Engineering a nanobody against a bacterial microcompartment protein

The target is a bacterial microcompartment protein that assembles into a homohexamer. The binding site spans a helical face and a neighboring strand, and the binder is a 125-residue nanobody.

Target sequence: MGDALGLIETKGLVACIEAADAMCKAANVELIGYENVGSGLVTAMVKGDVGAVKAAVDSGVESAQRIGEVVTSLVIARPHNDINKIVSHYKIAD

Starting nanobody: QVQLVETGGGLVQAGGSLRLSCAASGRTGSISSMAWFRQAPGTEREFVALIKRDGGTKYADSVKGRFVISRDNDKNMAYLQMNSLKSEDTAIYYCGAQVVYIDADYVNEDYFDYWGQGTQVTVSS

Modelled complex:
Amino acid sequence: MGDALGLIETKGLVACIEAADAMCKAANVELIGYENVGSGLVTAMVKGDVGAVKAAVDSGVESAQRIGEVVTSLVIARPHNDINKIVSHYKIAD
Amino acid sequence: QVQLVETGGGLVQAGGSLRLSCAASGRTGSISSMAWFRQAPGTEREFVALIKRDGGTKYADSVKGRFVISRDNDKNMAYLQMNSLKSEDTAIYYCGAQVVYIDADYVNEDYFDYWGQGTQVTVSS
Repeated sequence: MGDALGLIETKGLVACIEAADAMCKAANVELIGYENVGSGLVTAMVKGDVGAVKAAVDSGVESAQRIGEVVTSLVIARPHNDINKIVSHYKIAD
Repeated sequence: QVQLVETGGGLVQAGGSLRLSCAASGRTGSISSMAWFRQAPGTEREFVALIKRDGGTKYADSVKGRFVISRDNDKNMAYLQMNSLKSEDTAIYYCGAQVVYIDADYVNEDYFDYWGQGTQVTVSS
């Protein structure tokens, strides 16, 4: 399956959970983790094919903006192999 | 909702210059990037140049060194300075905008959420 990476960074955990929930409901993507980067900033990460990830992130941003602040969002269509070292550090355990 | 309007198209001789403008209106704070695409008759719409909110740029190989994209975030404008124009640059030029930036090797038109109506650029020999 595709290896595109989608990210949404929010101010506060509540908006981030809403973003993550919306992303997973909007398209066939895998929630791979989140990270609290300090100062109230939280980032949620999903992976999948680029079309699914785009649809997920679009929906996630829209939903999160209704209840909080989205600081940034990004889709990386084909992450470099070394990016997996960073992503696997933040994976949610099964 | 975002609306995009292109201006500045026209007829120009080969070797000449032209500057296109794209004005964004509506919920422009959500825009992460703006780009120019072009389409000649009988072809697919092709990527020309992209500029991110932070000023980072990307160009198609065919226009590198000749075209310069810029933006004014305060005015919600994107500009395409086209220099050393060639007959193969003749096309309808479209302004596009992304809400969520997609970092990809090839900039696909399917990655853009909003489009303008286009402006004709004709380069005469």

Residues are numbered sequentially along each chain, not by an antibody scheme. All structures and effects described here come from computation, not experiment.

The nanobody initially engages through its CDR3 loop, which holds every replacement below unless stated otherwise. Its Tyr101 and Asp103 form backbone hydrogen bonds with the target's Val75, and Asp103 also with Ala77, while its Val100, Ile102 and Tyr111 supply side-chain packing. Each candidate is built on, and compared with, the best design so far, called the incumbent.

1. With isoleucine in place of Val99, valine in place of Ile102 and glutamine in place of Asp113, the binder is predicted to underperform the incumbent. Ile102 originally rests against the target's Lys54 and Val75, Asp113 forms a salt bridge with that lysine, and Val99 has no lasting contact. The candidate cannot be placed reliably, so its contacts are unknown.

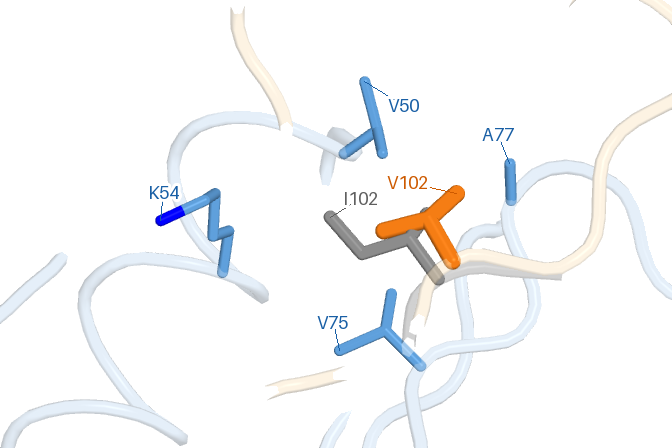
Valine in place of Ile102, overlaid on the earlier pose near the target's Lys54 and Val75, with the old side chain gray, the new one orange and target residues blue. Dashes in these pictures mark polar contacts in a single prediction; a bond that most other predictions lack is treated as absent in the text.

2. Tryptophan in place of Tyr111 is likely a setback. The tyrosine lies against the target's Val50, a nonpolar partner that might seem to suit a larger ring. Yet no dependable binding mode emerges, and the contacts do not explain why.

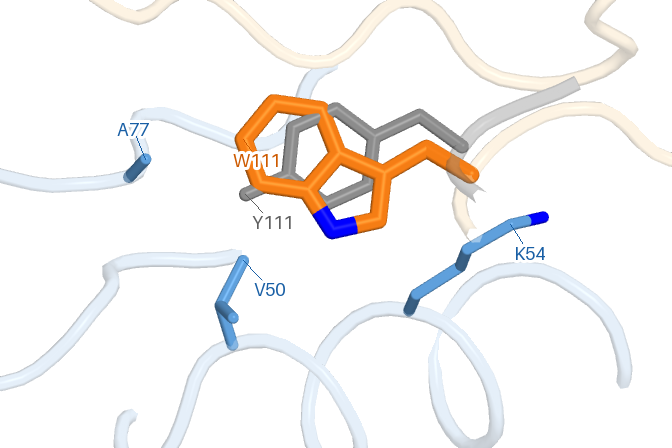
Tryptophan in place of Tyr111, near the target's Val50 and Lys54.

3. Judged against the incumbent, glutamate in place of Gln98, threonine in place of Val100 and tryptophan in place of Tyr111 confer diminished predicted binding. Gln98 has no regular partner, whereas Val100 nestles among the target's Val57, Ser73 and Leu74. The new pose is uncertain, and since the tryptophan is unfavorable by itself here, the other replacements cannot be judged.

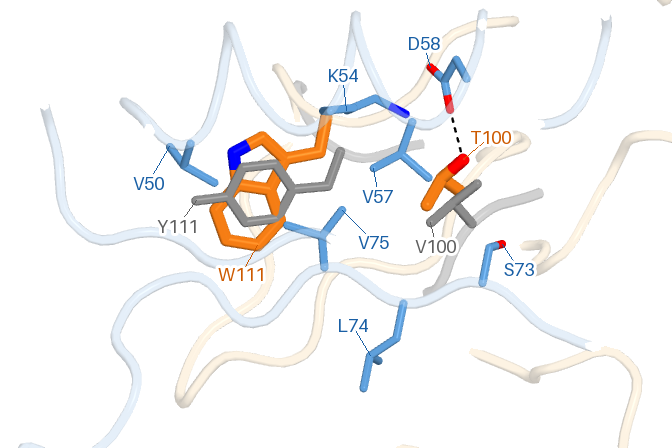
Threonine in place of Val100 and tryptophan in place of Tyr111, with the target's Val50, Val57 and Ser73.

4. Given threonine in place of Asp103, tyrosine in place of Ala104, serine in place of Asp105 and tryptophan in place of Tyr111, the binder is expected to trail the incumbent. Asp103 bonds through its backbone, while Ala104 and Asp105 only graze the target's Ala77 and Arg78, respectively. The pose is unresolved, and the tryptophan again confounds the comparison.

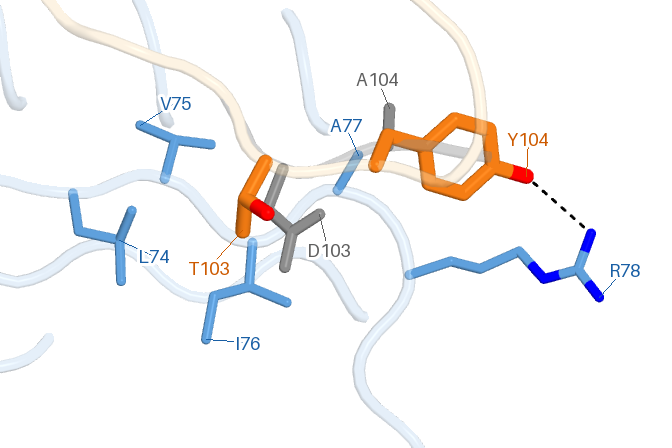
Threonine in place of Asp103 and tyrosine in place of Ala104, beside the target's Val75, Ala77 and Arg78.

5. Glutamine in place of Asp113 is probably a step backward. The aspartate pairs with the target's Lys54 but also sits near the like-charged Asp58, and a neutral amide gives up both attraction and repulsion. No reliable pose remains, suggesting that the attraction matters more in this design.

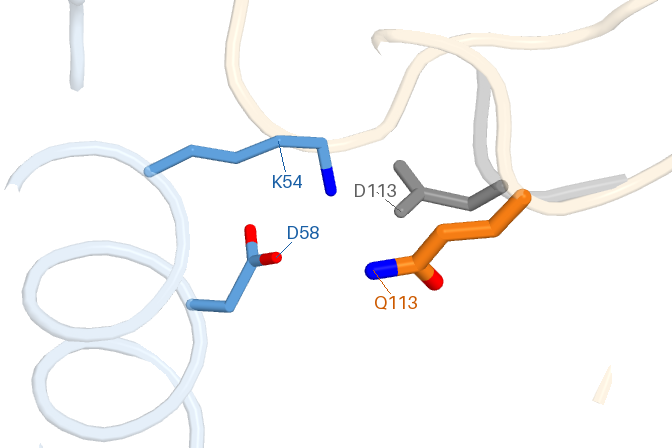
Glutamine in place of Asp113, overlaid on the earlier pose near the target's Lys54 and Asp58.

6. Relative to the incumbent, valine in place of Ile102, proline in place of Asn108 and tryptophan in place of Tyr111 confer improved predicted binding. Val102 keeps the packing against the target's Lys54 and Val75, and Trp111 still covers Val50 while gaining a backbone hydrogen bond to Lys54. Position 108 makes no sustained contact before or after, though proline may stiffen the loop. Because the tryptophan alone was unfavorable, its value evidently depends on its companions. All three are carried forward.

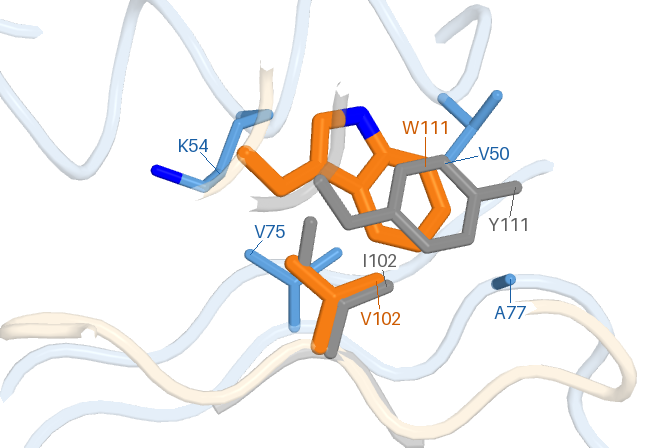
Valine in place of Ile102 and tryptophan in place of Tyr111, with the target's Val50, Lys54 and Val75.

7. With alanine in place of Val99, the binder is predicted to fall short of the incumbent. The valine has no persistent contact, and the alanine merely brushes the target's Asp58. These contacts do not account for the decline.

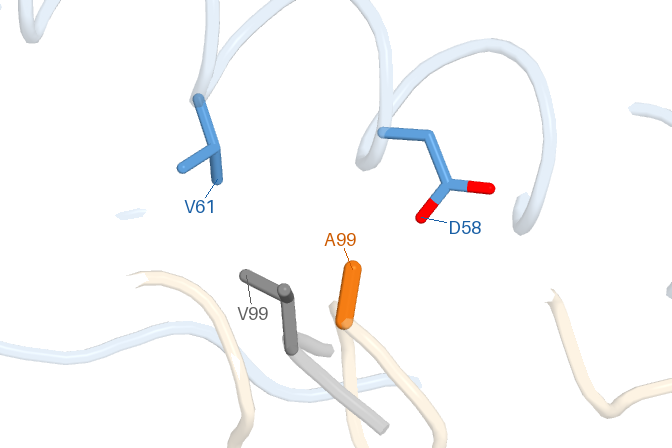
Alanine in place of Val99, near the target's Asp58 and Val61.

8. Threonine in place of Val100, glutamate in place of Tyr101 and glycine in place of Asp103 are likely a major setback. Val100 now touches the target's Asp58 as well as Val57, Ser73 and Leu74, and the other two residues secure the backbone pairing. The pose becomes uncertain. Glycine's flexibility could loosen that pairing, but its effect is not isolated.

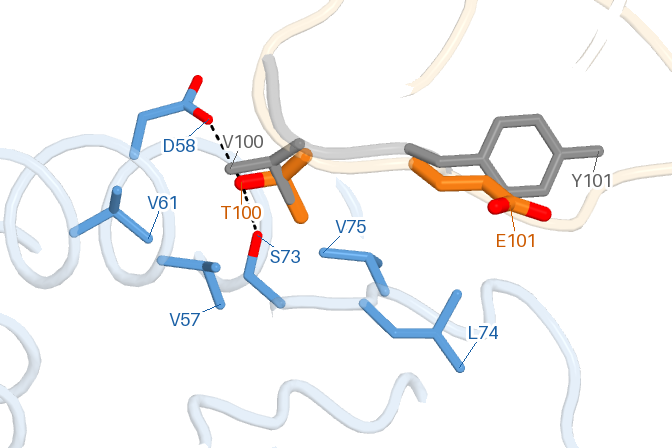
Threonine in place of Val100 and glutamate in place of Tyr101, with the target's Val57, Leu74 and Val75.

9. Judged against the incumbent, serine in place of Val100, glutamate in place of Asp103 and tryptophan in place of Asp105 confer greatly diminished predicted binding. Serine offers less packing surface than valine, and tryptophan cannot make the salt bridge that Asp105 forms with the target's Arg78 in this incumbent. Either may contribute, but there is no trustworthy pose to inspect.

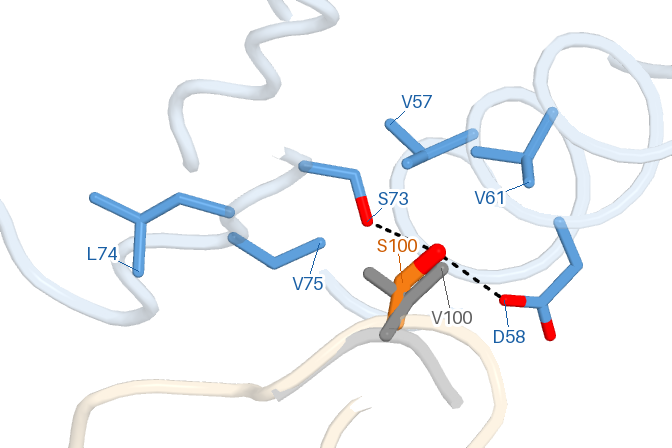
Serine in place of Val100, near the target's Val57, Ser73 and Leu74.

10. With glutamate in place of Gln98, isoleucine in place of Val99, threonine in place of Val100 and glutamine in place of Asp113, the binder is predicted to outperform the incumbent. Glu98 turns a glancing contact with the target's Lys54 into a salt bridge, and Ile99 reaches Asp58, Val61 and Glu62. Thr100, shaped like valine but bearing a hydroxyl, still packs against Val57, Ser73 and Leu74. It adds hydrogen bonds to Asp58 and Ser73, plus backbone bonds to Lys54 and Asp58. Gln113 exchanges repulsion from Asp58 for a hydrogen bond.

Each replacement appeared earlier in a losing candidate, so context matters. Plausibly, the charge at 113 is dispensable once other binder residues engage the target's Lys54. All four are carried forward.

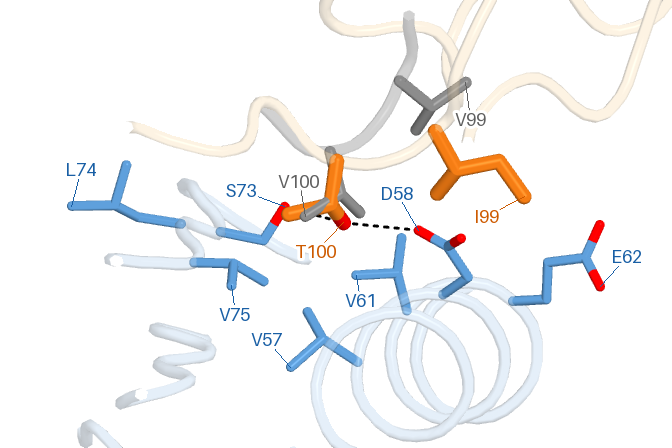
Threonine in place of Val100 and isoleucine in place of Val99, with the target's Asp58, Val61 and Ser73.

11. Isoleucine in place of Tyr101 is likely a severe setback. Besides its backbone pairing with the target's Val75, the tyrosine now leans on Leu74. The candidate has no dependable pose, which suggests that a branched aliphatic side chain cannot stand in for the flat ring.

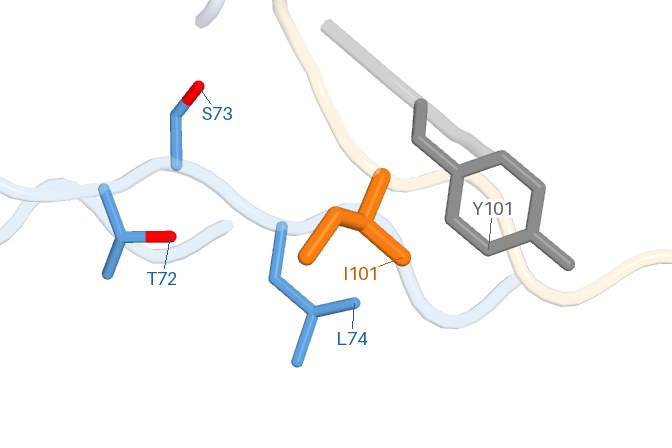
Isoleucine in place of Tyr101, beside the target's Ser73 and Leu74.

12. Compared with the incumbent, aspartate in place of Trp111 confers much weaker predicted binding. The backbone hydrogen bond and packing with the target's Lys54 survive, but contact with Val50 disappears and no salt bridge forms. The likely cost is the loss of nonpolar cover over that valine.

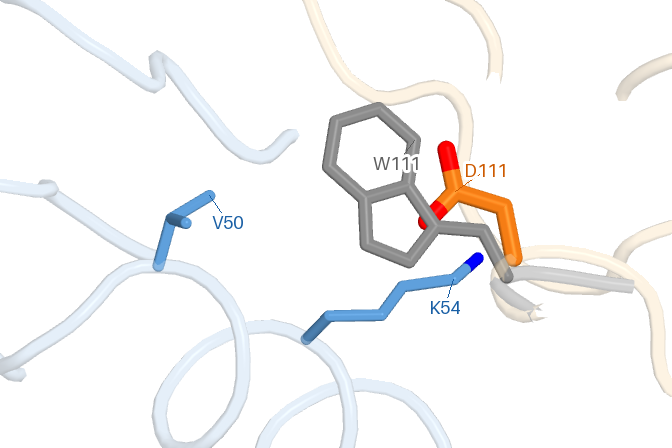
Aspartate in place of Trp111, with the target's Val50 and Lys54.

13. With proline in place of Ile99, the binder is predicted to underperform the incumbent by a wide margin. Isoleucine lies across the target's Asp58, Val61 and Glu62, and no credible pose replaces this arrangement. Proline has less reach and restricts the backbone, so it may also disturb the binder's neighboring Thr100.

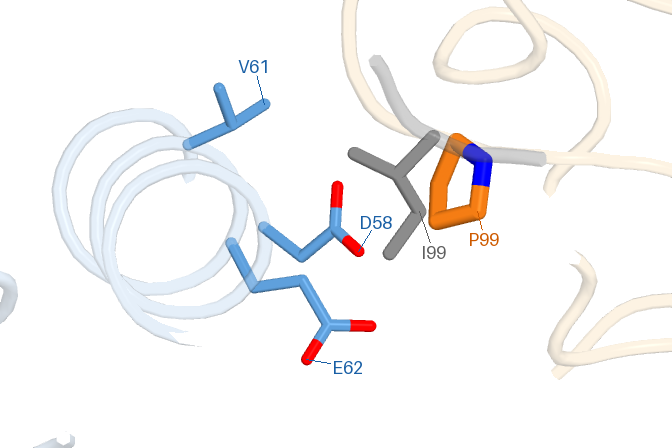
Proline in place of Ile99, overlaid on the earlier pose near the target's Asp58, Val61 and Glu62.

14. Tyrosine in place of Ile99, serine in place of Thr100, leucine in place of Tyr101 and glutamate in place of Asp103 probably amount to a large loss. They alter both the packing against the target's helix and the residues paired with its strand, leaving the pose undetermined. Removal of the ring at 101 echoes candidate 11, but any of the four may contribute.

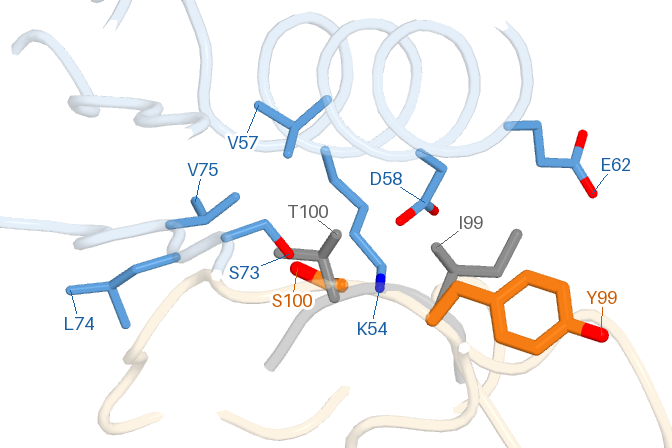
Serine in place of Thr100 and tyrosine in place of Ile99, overlaid on the earlier pose near the target's Asp58, Glu62 and Ser73.

15. Judged against the incumbent, isoleucine in place of Tyr106 confers essentially no change in predicted binding. The tyrosine only skims the target's Val50, and isoleucine makes no stable contact, so the position appears peripheral. The incumbent keeps its tyrosine.

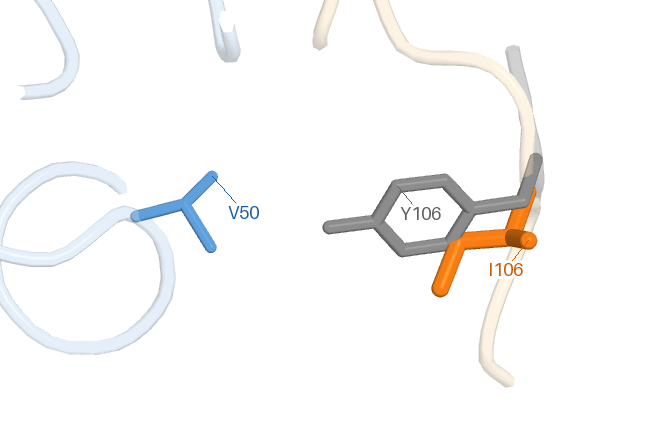
Isoleucine in place of Tyr106, near the target's Val50.

16. With valine in place of Glu98, leucine in place of Ile99, isoleucine in place of Val102 and aspartate in place of Tyr114, the binder is expected to fall far behind the incumbent. Valine cannot keep the salt bridge to the target's Lys54, and aspartate puts negative charge where Tyr114 hydrogen-bonds to the target's Glu62. Both seem more disruptive than the conservative changes at 99 and 102, although the pose is too uncertain to tell.

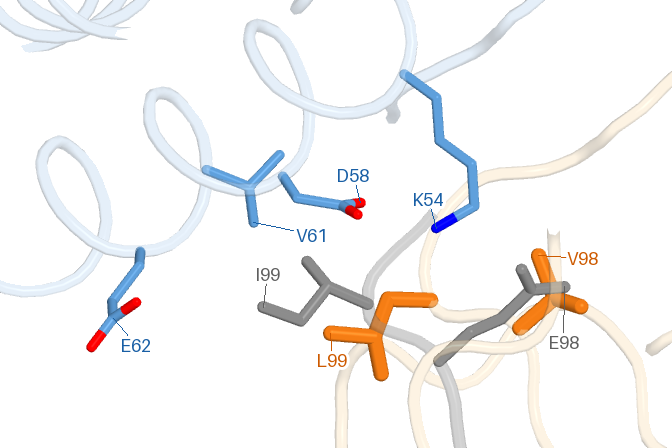
Leucine in place of Ile99 and valine in place of Glu98, with the target's Lys54, Asp58 and Val61.

17. Tyrosine in place of Glu98, aspartate in place of Tyr101 and serine in place of Asp105 are likely a substantial setback. The candidate gives up the acidic partner of the target's Lys54 and the ring against Leu74, and it cannot be positioned with confidence. Asp105 probably matters less, since it now only grazes the target's Arg78.

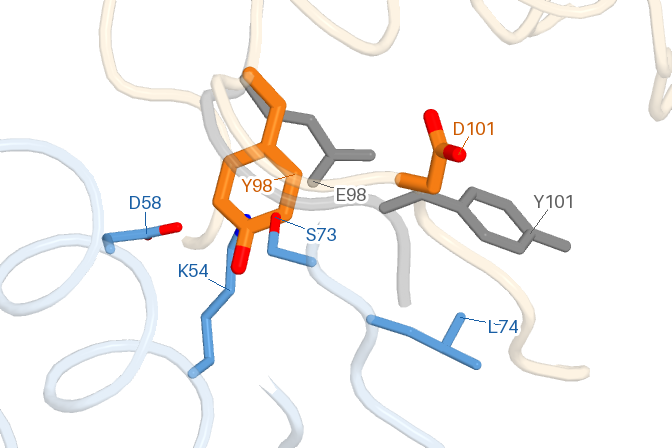
Aspartate in place of Tyr101 and tyrosine in place of Glu98, overlaid on the earlier pose near the target's Lys54 and Leu74.

18. Relative to the incumbent, serine in place of Gly29 in CDR1, valine in place of Thr100, serine in place of Ala104 and proline in place of Tyr106 confer sharply diminished predicted binding. Gly29, Ala104 and Tyr106 make only marginal contact, with the target's Gln65, Ala77 and Val50, respectively. Valine lacks the hydroxyl that bonds to the target's Asp58 and Ser73, but with no settled pose, altered loop shape is also a possible cause.

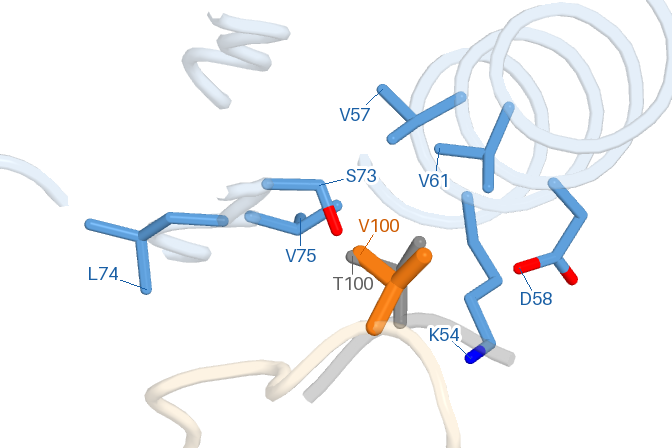
Valine in place of Thr100, with the target's Val57, Asp58 and Ser73.

19. With isoleucine in place of Ser30 in CDR1, the binder is predicted to outperform the incumbent. Serine scarcely reaches the target's Gln65, whereas isoleucine packs against both Glu62 and Gln65. These polar residues have hydrocarbon stems, and covering them probably extends the interface along the helix. The replacement is kept.

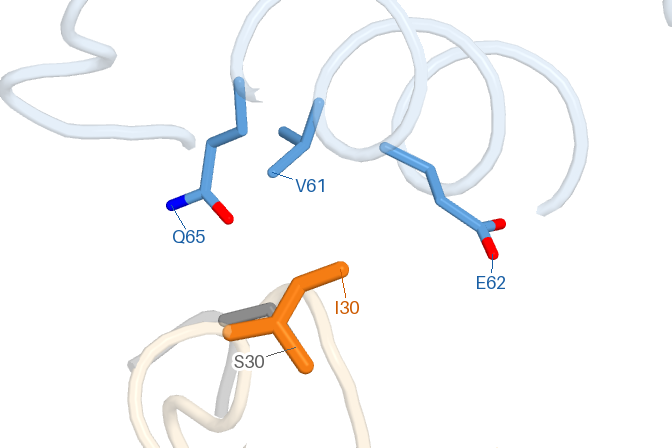
Isoleucine in place of Ser30, with the target's Val61, Glu62 and Gln65.

Candidate 19 is the best design overall, retaining the replacements from candidates 6 and 10. It is predicted to bind far better than the starting nanobody, and its interface is modelled with confidence.

Final nanobody: QVQLVETGGGLVQAGGSLRLSCAASGRTGIISSMAWFRQAPGTEREFVALIKRDGGTKYADSVKGRFVISRDNDKNMAYLQMNSLKSEDTAIYYCGAEITYVDADYVPEDWFQYWGQGTQVTVSS

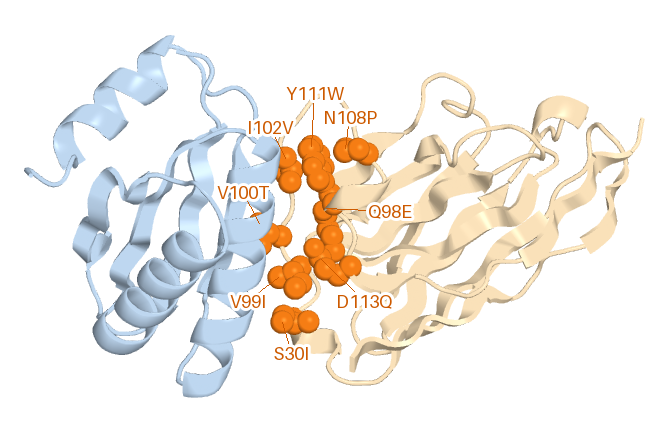
The final complex, with the target pale blue, the binder pale orange and side chains that differ from the start shown as orange spheres.

The predictions favor a binder whose positions 101 and 103 pair with the target's backbone at Val75 and Ala77, with tyrosine at 101 against Leu74. They favor aliphatic side chains for packing: isoleucine at 30 against the target's Glu62 and Gln65, isoleucine at 99 against Asp58 and Val61, and valine at 102 against Lys54 and Val75. A large aromatic residue at 111 covers the target's Val50. The preferred polar arrangement combines glutamate at 98 for the target's Lys54, threonine at 100 for Asp58 and Ser73, and neutral glutamine at 113 beside Asp58.

The predictions argue against alanine or proline at 99, removal of the ring at 101, and aspartate at 111. They also caution against transferring replacements singly, since tryptophan at 111 and glutamine at 113 are each unfavorable alone in the starting nanobody and are favored only in combination with other changes.